Client: The target is a response regulatory domain-containing protein from unclassified Elusimicrobiota. Its site mixes greasy side chains with charged ones, mostly along a helix. How can an antibody Fv cover the former without stranding the latter?

The target reads: MPKRDIILVEDDHLVGEIARDILTGAGYSVTWVQHPCEAVAAVKKAHPRLVITDLMMPGISGLDLCKALSADPDLKGLKIMVMSAKNFEIERRRAQMFGAAHFLPKPFTEACLLKAVKDLLHGPAAHPH

The starting Fv reads: VH: QVQLQQSDAELVKPGASVKISCKASGYSFTSSAMHWVKQKPEQGLEWIGYIFPLFDYIKYNEKFKGKATLTADKSSSTAYMQLNSLTSEDSAVYFCKMSKRQYWGQGTTLTVSS VL: DIVMTQSQKFMSTSLGNRVSVTCKASQNVRSFLAWFQQKPGQSPKTLIYSATTRQSGVPDRFTGSGSGTDFTLTINNVQSEDLAEYFCQQYEGAPNTFGGGTKLEIK

Consultant: It needs nonpolar contact with polar partners alongside. All structures and binding effects here come from prediction, not laboratory measurement. Numbering is sequential along each chain. Binder residues carry VH or VL; the others are the target's.

Client: What do VH Tyr50Asp and VH Tyr57Gln do?

Consultant: VH Tyr50 hydrogen-bonds to Asp21, while VH Tyr57 lies against Ile18, Asp21 and Ile22. The calculation disfavors this design. It has no reliable pose, so I can only suspect lost ring contact and repulsion between acids.

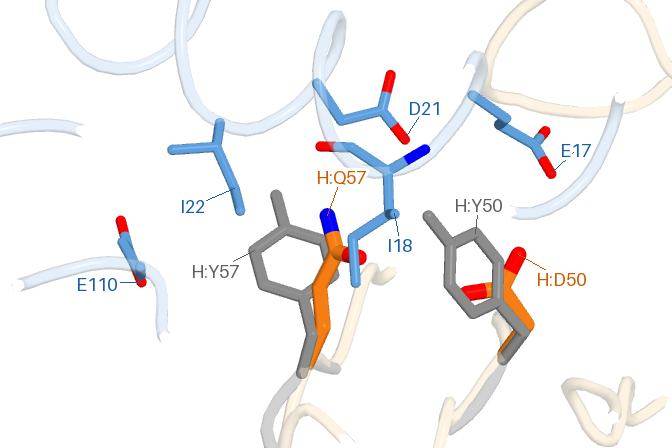
VH Tyr50Asp and VH Tyr57Gln overlaid on the earlier pose near Glu17, Ile18, Asp21 and Ile22, with old side chains gray, new ones orange and target residues blue. In every panel, a dashed line is a polar contact in that particular model; only those that persist from model to model count as bonds in the text.

Client: And VH Leu54Tyr with VH Lys100Trp?

Consultant: The leucine touches Pro107 and the lysine Leu14. Predicted affinity falls sharply. The binder cannot be placed with confidence; perhaps the bulkier rings don't fit.

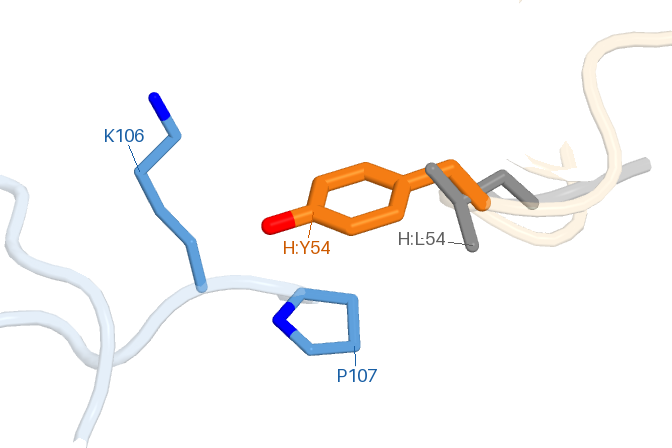
VH Leu54Tyr beside Lys106 and Pro107.

Client: What about VH Phe52Leu with VH Lys100Val?

Consultant: The phenylalanine covers Leu14 and Ile18, and the lysine meets Leu14. This pair is strongly disfavored by the calculation. Its pose is uncertain, though shorter side chains might leave that greasy patch uncovered.

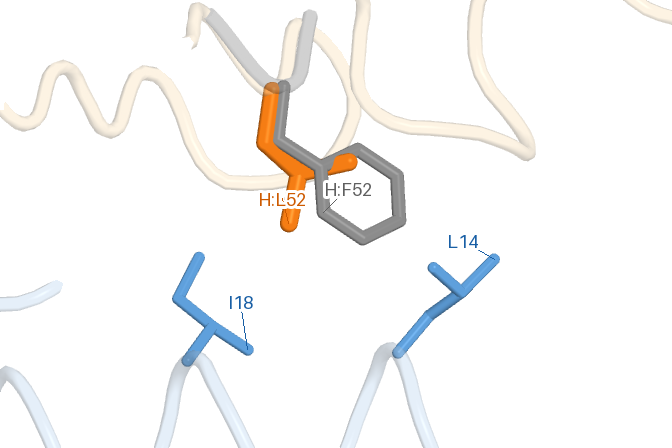
VH Phe52Leu overlaid on the earlier pose at Leu14 and Ile18.

Client: How do VH Ser31Glu and VH Phe55Tyr fare?

Consultant: The serine grazes Leu14; the phenylalanine rests on Ile18, Pro107 and Phe108. Predicted affinity rises, making this design the incumbent. VH Tyr55 adds Val15 to those contacts, while VH Glu31 has no lasting partner. VH Tyr50 now reaches Leu14 and hydrogen-bonds to Glu17, though VH Lys100 leaves Leu14. Fuller nonpolar coverage may help, but neither replacement is tested alone.

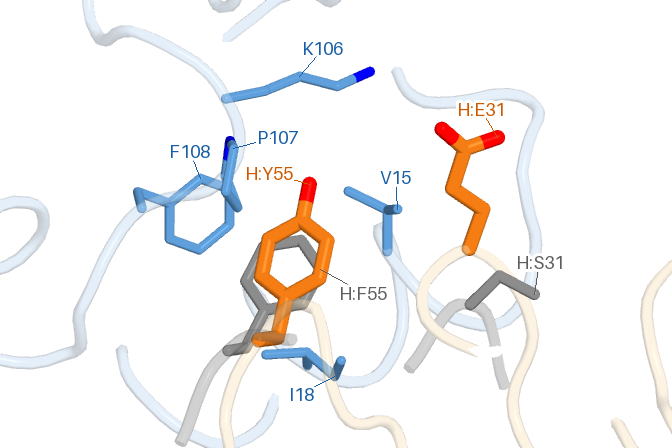
VH Phe55Tyr and VH Ser31Glu, with Val15, Ile18, Pro107 and Phe108.

Client: What happens with VH Leu54Val and VH Ser99Glu?

Consultant: The leucine contacts Pro107, and the serine only skims Leu14. The calculation favors the pair, which joins the incumbent. VH Val54 keeps Pro107, while VH Glu99 lies against Leu14 and hydrogen-bonds to His13. Glutamate's longer reach plausibly contributes, though the valine may too.

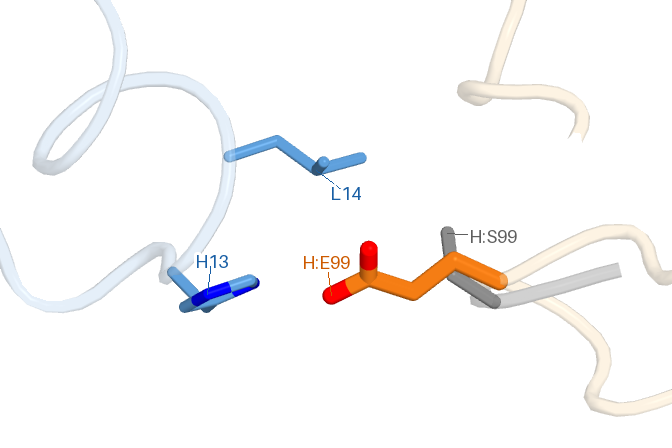
VH Ser99Glu beside His13 and Leu14.

Client: And VH Tyr57Asn with VL Tyr91Thr?

Consultant: VH Tyr57 touches Ile18 and hydrogen-bonds to Asp21. VL Tyr91 leans on His13 and makes a backbone hydrogen bond with it. Here predicted affinity falls. The threonine preserves the His13 contacts, but the asparagine keeps only Ile18, and VH Tyr50 loses Glu17. Asparagine is probably too short to bridge Ile18 and Asp21.

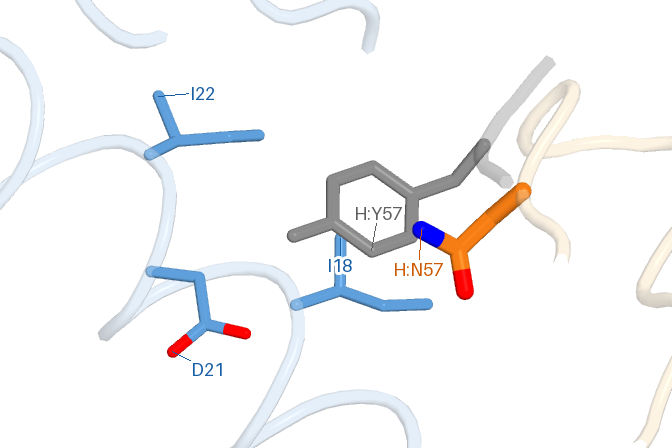
VH Tyr57Asn near Ile18, Asp21 and Ile22.

Client: What of VL Phe32Pro with VL Glu92Asn?

Consultant: The phenylalanine touches His13, Trp32 and Gln34; the glutamate has a salt bridge and a backbone hydrogen bond with Arg20. The design is favored by the calculation and becomes the incumbent. Proline retains just His13, and asparagine gives up Arg20, brushing His13 and Gln34. However, VL Arg30 gains hydrogen bonds to the backbone of Asp11 and Gln34, so a resettled loop may outweigh the losses.

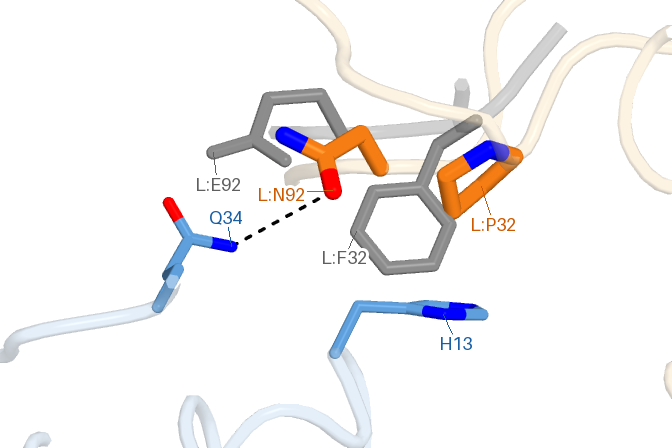
VL Phe32Pro and VL Glu92Asn near His13 and Gln34, with the old binder overlaid on the new pose.

Client: Suppose we take VH Tyr50Phe and VL Arg30Ser?

Consultant: The tyrosine touches Leu14 and bonds to Glu17. The arginine makes those backbone bonds and lies along Gln34 and His35. Predicted affinity drops below the incumbent's. Phenylalanine keeps Leu14 but lacks a hydroxyl for Glu17, and serine hardly reaches His35. Either loss of hydrogen bonding could be responsible.

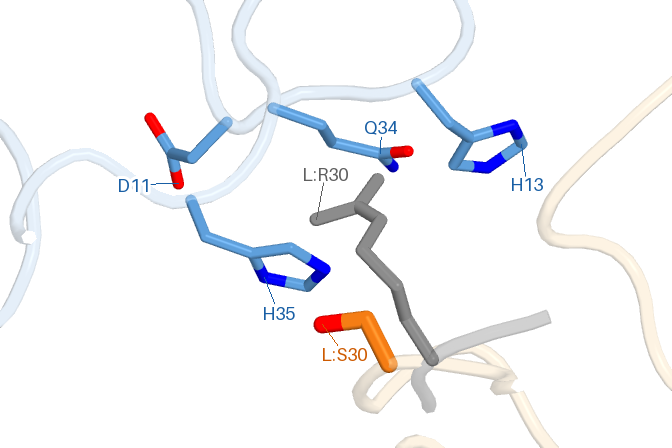
VL Arg30Ser near Asp11, Gln34 and His35.

Client: How about VH Tyr55Met with VL Arg30Leu?

Consultant: The tyrosine spans Val15, Ile18, Pro107 and Phe108, and the arginine holds the backbone of Asp11 and Gln34. The calculation disfavors the combination. Methionine reaches only Ile18 and Phe108; leucine touches Gln34 and His35 without hydrogen bonds. Greasiness alone seems to replace neither a broad ring nor a hydrogen-bond donor.

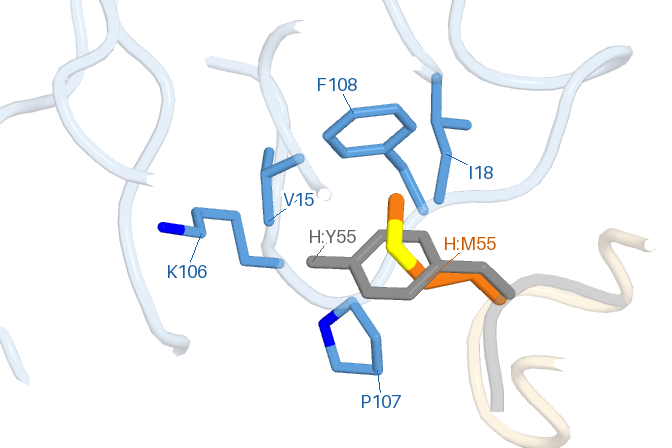
VH Tyr55Met among Val15, Ile18, Pro107 and Phe108.

Client: And VH Tyr50Asp with VH Glu99Asp?

Consultant: Both current residues touch Leu14, the tyrosine bonding to Glu17 and the glutamate to His13. There is a large fall in predicted affinity. VH Asp50 loses Glu17 and most of its Leu14 contact. VH Asp99 keeps His13 and Leu14 but sits near Asp12. Carboxylates on this acidic surface probably pay for repulsion.

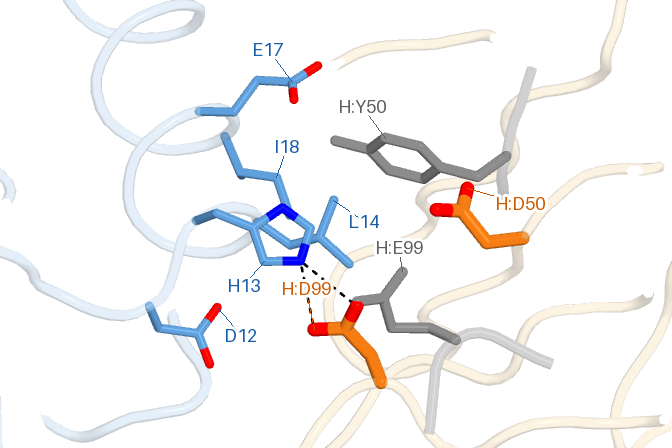
VH Glu99Asp and VH Tyr50Asp, with Asp12, His13, Leu14 and Glu17.

Client: What comes of VH Tyr57Ser with VL Tyr91Thr?

Consultant: VH Tyr57 bridges Ile18 and Asp21, and VL Tyr91 engages His13. The calculation heavily disfavors this design. The pose shifts, with serine keeping only Ile18 and threonine scarcely meeting His13. The bonds from VH Tyr50 to Glu17 and VL Arg30 to Asp11 also go, suggesting that the rings help seat the whole Fv.

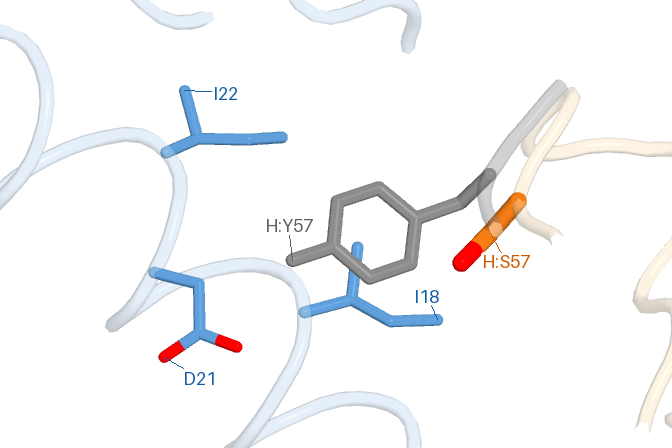
VH Tyr57Ser near Ile18, Asp21 and Ile22.

Client: And VH Tyr50Asn with VL Asn28Ser?

Consultant: The tyrosine links Leu14 and Glu17; VL Asn28 has no persistent contact. Predicted affinity falls. VL Ser28 stays clear of the target too, while VH Asn50 only grazes Leu14. VH Tyr57 picks up Glu17, but apparently that cannot make up for the missing ring.

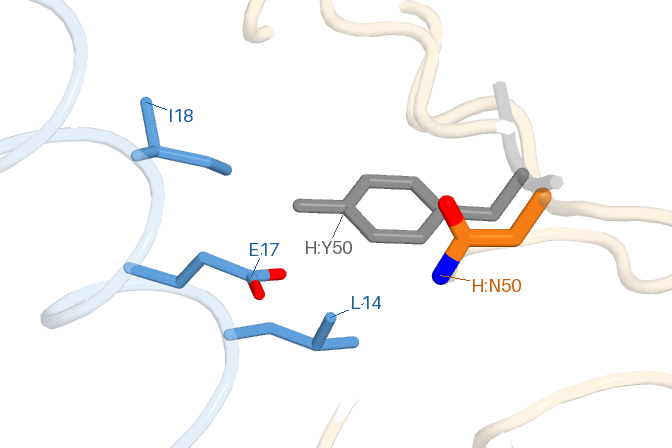
VH Tyr50Asn near Leu14, Glu17 and Ile18.

Client: What about VH Tyr50Arg with VH Tyr55Ile?

Consultant: VH Tyr50 meets Leu14 and Glu17, and VH Tyr55 covers Val15, Ile18, Pro107 and Phe108. Predicted affinity falls steeply. Arginine keeps Leu14 and forms a salt bridge with Glu17, but isoleucine retains only Ile18. The uncovered patch is a likely cost, though the arginine may share responsibility.

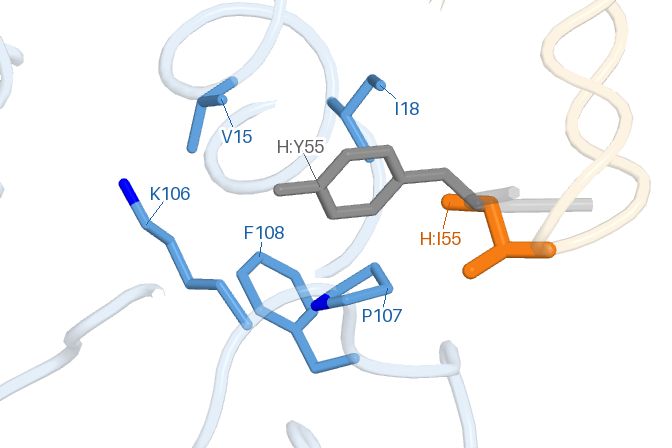
VH Tyr55Ile among Val15, Ile18, Pro107 and Phe108.

Client: How do VH Glu99Ser and VL Asn92Tyr compare?

Consultant: The glutamate bonds to His13 and touches Leu14; the asparagine brushes His13 and Gln34. They are disfavored by the calculation. Serine loses the His13 bond. Tyrosine settles against Gln34, while VL Arg30 trades its backbone bonds for one to His35, perhaps displaced by the ring.

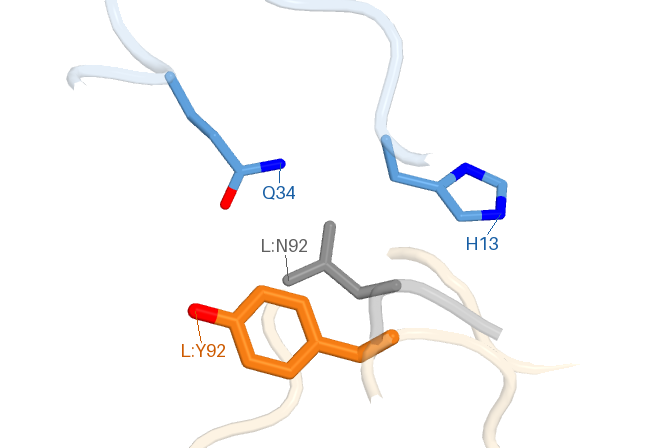
VL Asn92Tyr beside His13 and Gln34.

Client: And VH Tyr50Leu with VL Ala94Gly?

Consultant: Both current residues hydrogen-bond to Glu17, the alanine through backbone, and the tyrosine also covers Leu14. Predicted affinity declines. Leucine makes only glancing contact with Leu14, as glycine does with Glu17. VH Tyr57 and VH Lys59 take up Glu17, but the lysine leaves Asp21, which seems a poor exchange.

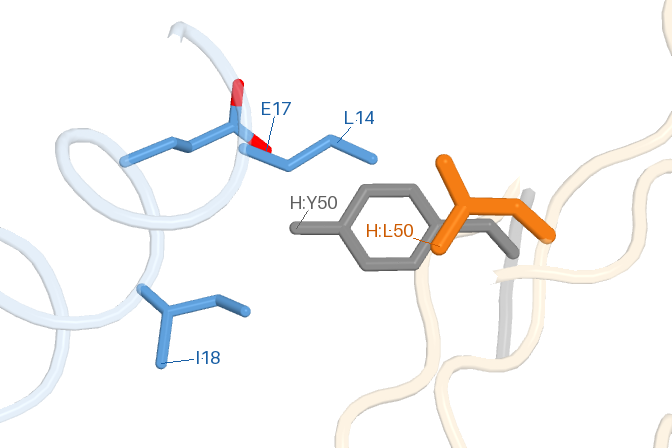
VH Tyr50Leu near Leu14, Glu17 and Ile18.

Client: What do VH Phe52His and VL Gly93Ser do?

Consultant: The phenylalanine lies across Leu14 and Ile18; the glycine skims Glu17. The calculation disfavors this design. Histidine keeps only Ile18, and serine has no stable contact. A smaller, more polar ring probably suits this greasy spot less well.

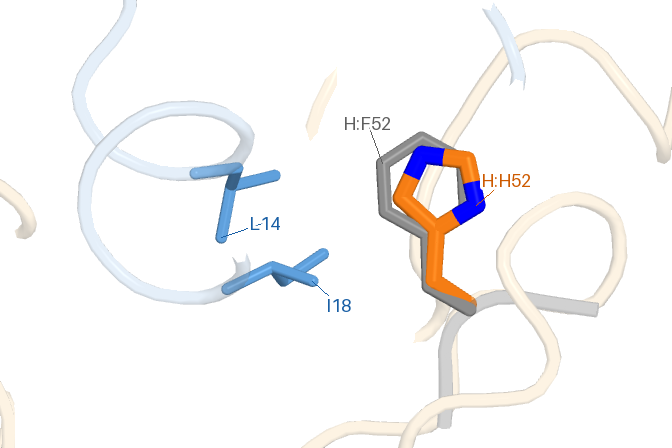
VH Phe52His beside Leu14 and Ile18.

Client: And VH Tyr57Ile with VH Lys59Ser?

Consultant: The tyrosine touches Ile18 and bonds to Asp21. The lysine forms a salt bridge with Asp21, despite sitting near the like-charged Arg20. Predicted affinity falls a long way. No dependable pose emerges, but removing both partners of Asp21 is a plausible cause.

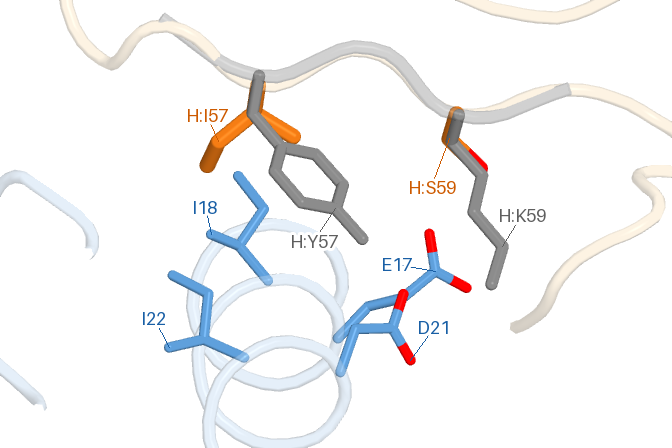
VH Tyr57Ile and VH Lys59Ser overlaid on the earlier pose near Glu17, Ile18, Asp21 and Ile22.

Client: Which design is best overall?

Consultant: The incumbent, carrying VH Ser31Glu, VH Leu54Val, VH Phe55Tyr, VH Ser99Glu, VL Phe32Pro and VL Glu92Asn. Its predicted affinity is far above the starting design's, and its modelled interface is confident.

It reads: VH: QVQLQQSDAELVKPGASVKISCKASGYSFTESAMHWVKQKPEQGLEWIGYIFPVYDYIKYNEKFKGKATLTADKSSSTAYMQLNSLTSEDSAVYFCKMEKRQYWGQGTTLTVSS VL: DIVMTQSQKFMSTSLGNRVSVTCKASQNVRSPLAWFQQKPGQSPKTLIYSATTRQSGVPDRFTGSGSGTDFTLTINNVQSEDLAEYFCQQYNGAPNTFGGGTKLEIK

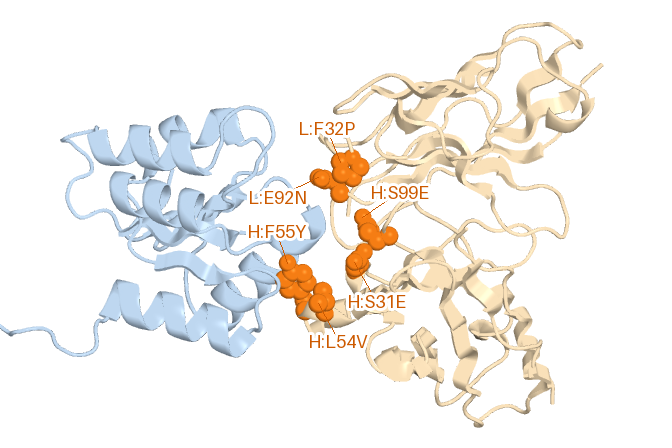
The final complex, target pale blue and binder pale orange, with side chains that differ from the start as orange spheres.

Client: So what does this target want from a binder?

Consultant: Replacements come in pairs, so each preference is an inference. The predictions favor broad aromatic rings over the greasy patch: VH Phe52 on Leu14 and Ile18, and VH Tyr55 across Val15, Ile18, Pro107 and Phe108, with compact VH Val54 at Pro107. At its edge they favor VH Tyr50 and VH Tyr57, whose rings touch the helix while their hydroxyls can reach Glu17 and Asp21. VH Lys59 and the backbone of VL Ala94 also serve those acids.

Around His13 they favor a long acid, VH Glu99, alongside VL Tyr91 and VL Pro32. VL Arg30 supplies a long donor for the backbone of Asp11 and Gln34, with modest VL Asn92 nearby.

They disfavor shrinking the VH rings, removing those hydrogen-bond partners, putting aspartate at VH 50 or VH 99 and, less certainly, adding bulk at VH 54, VH 100 or VL 92.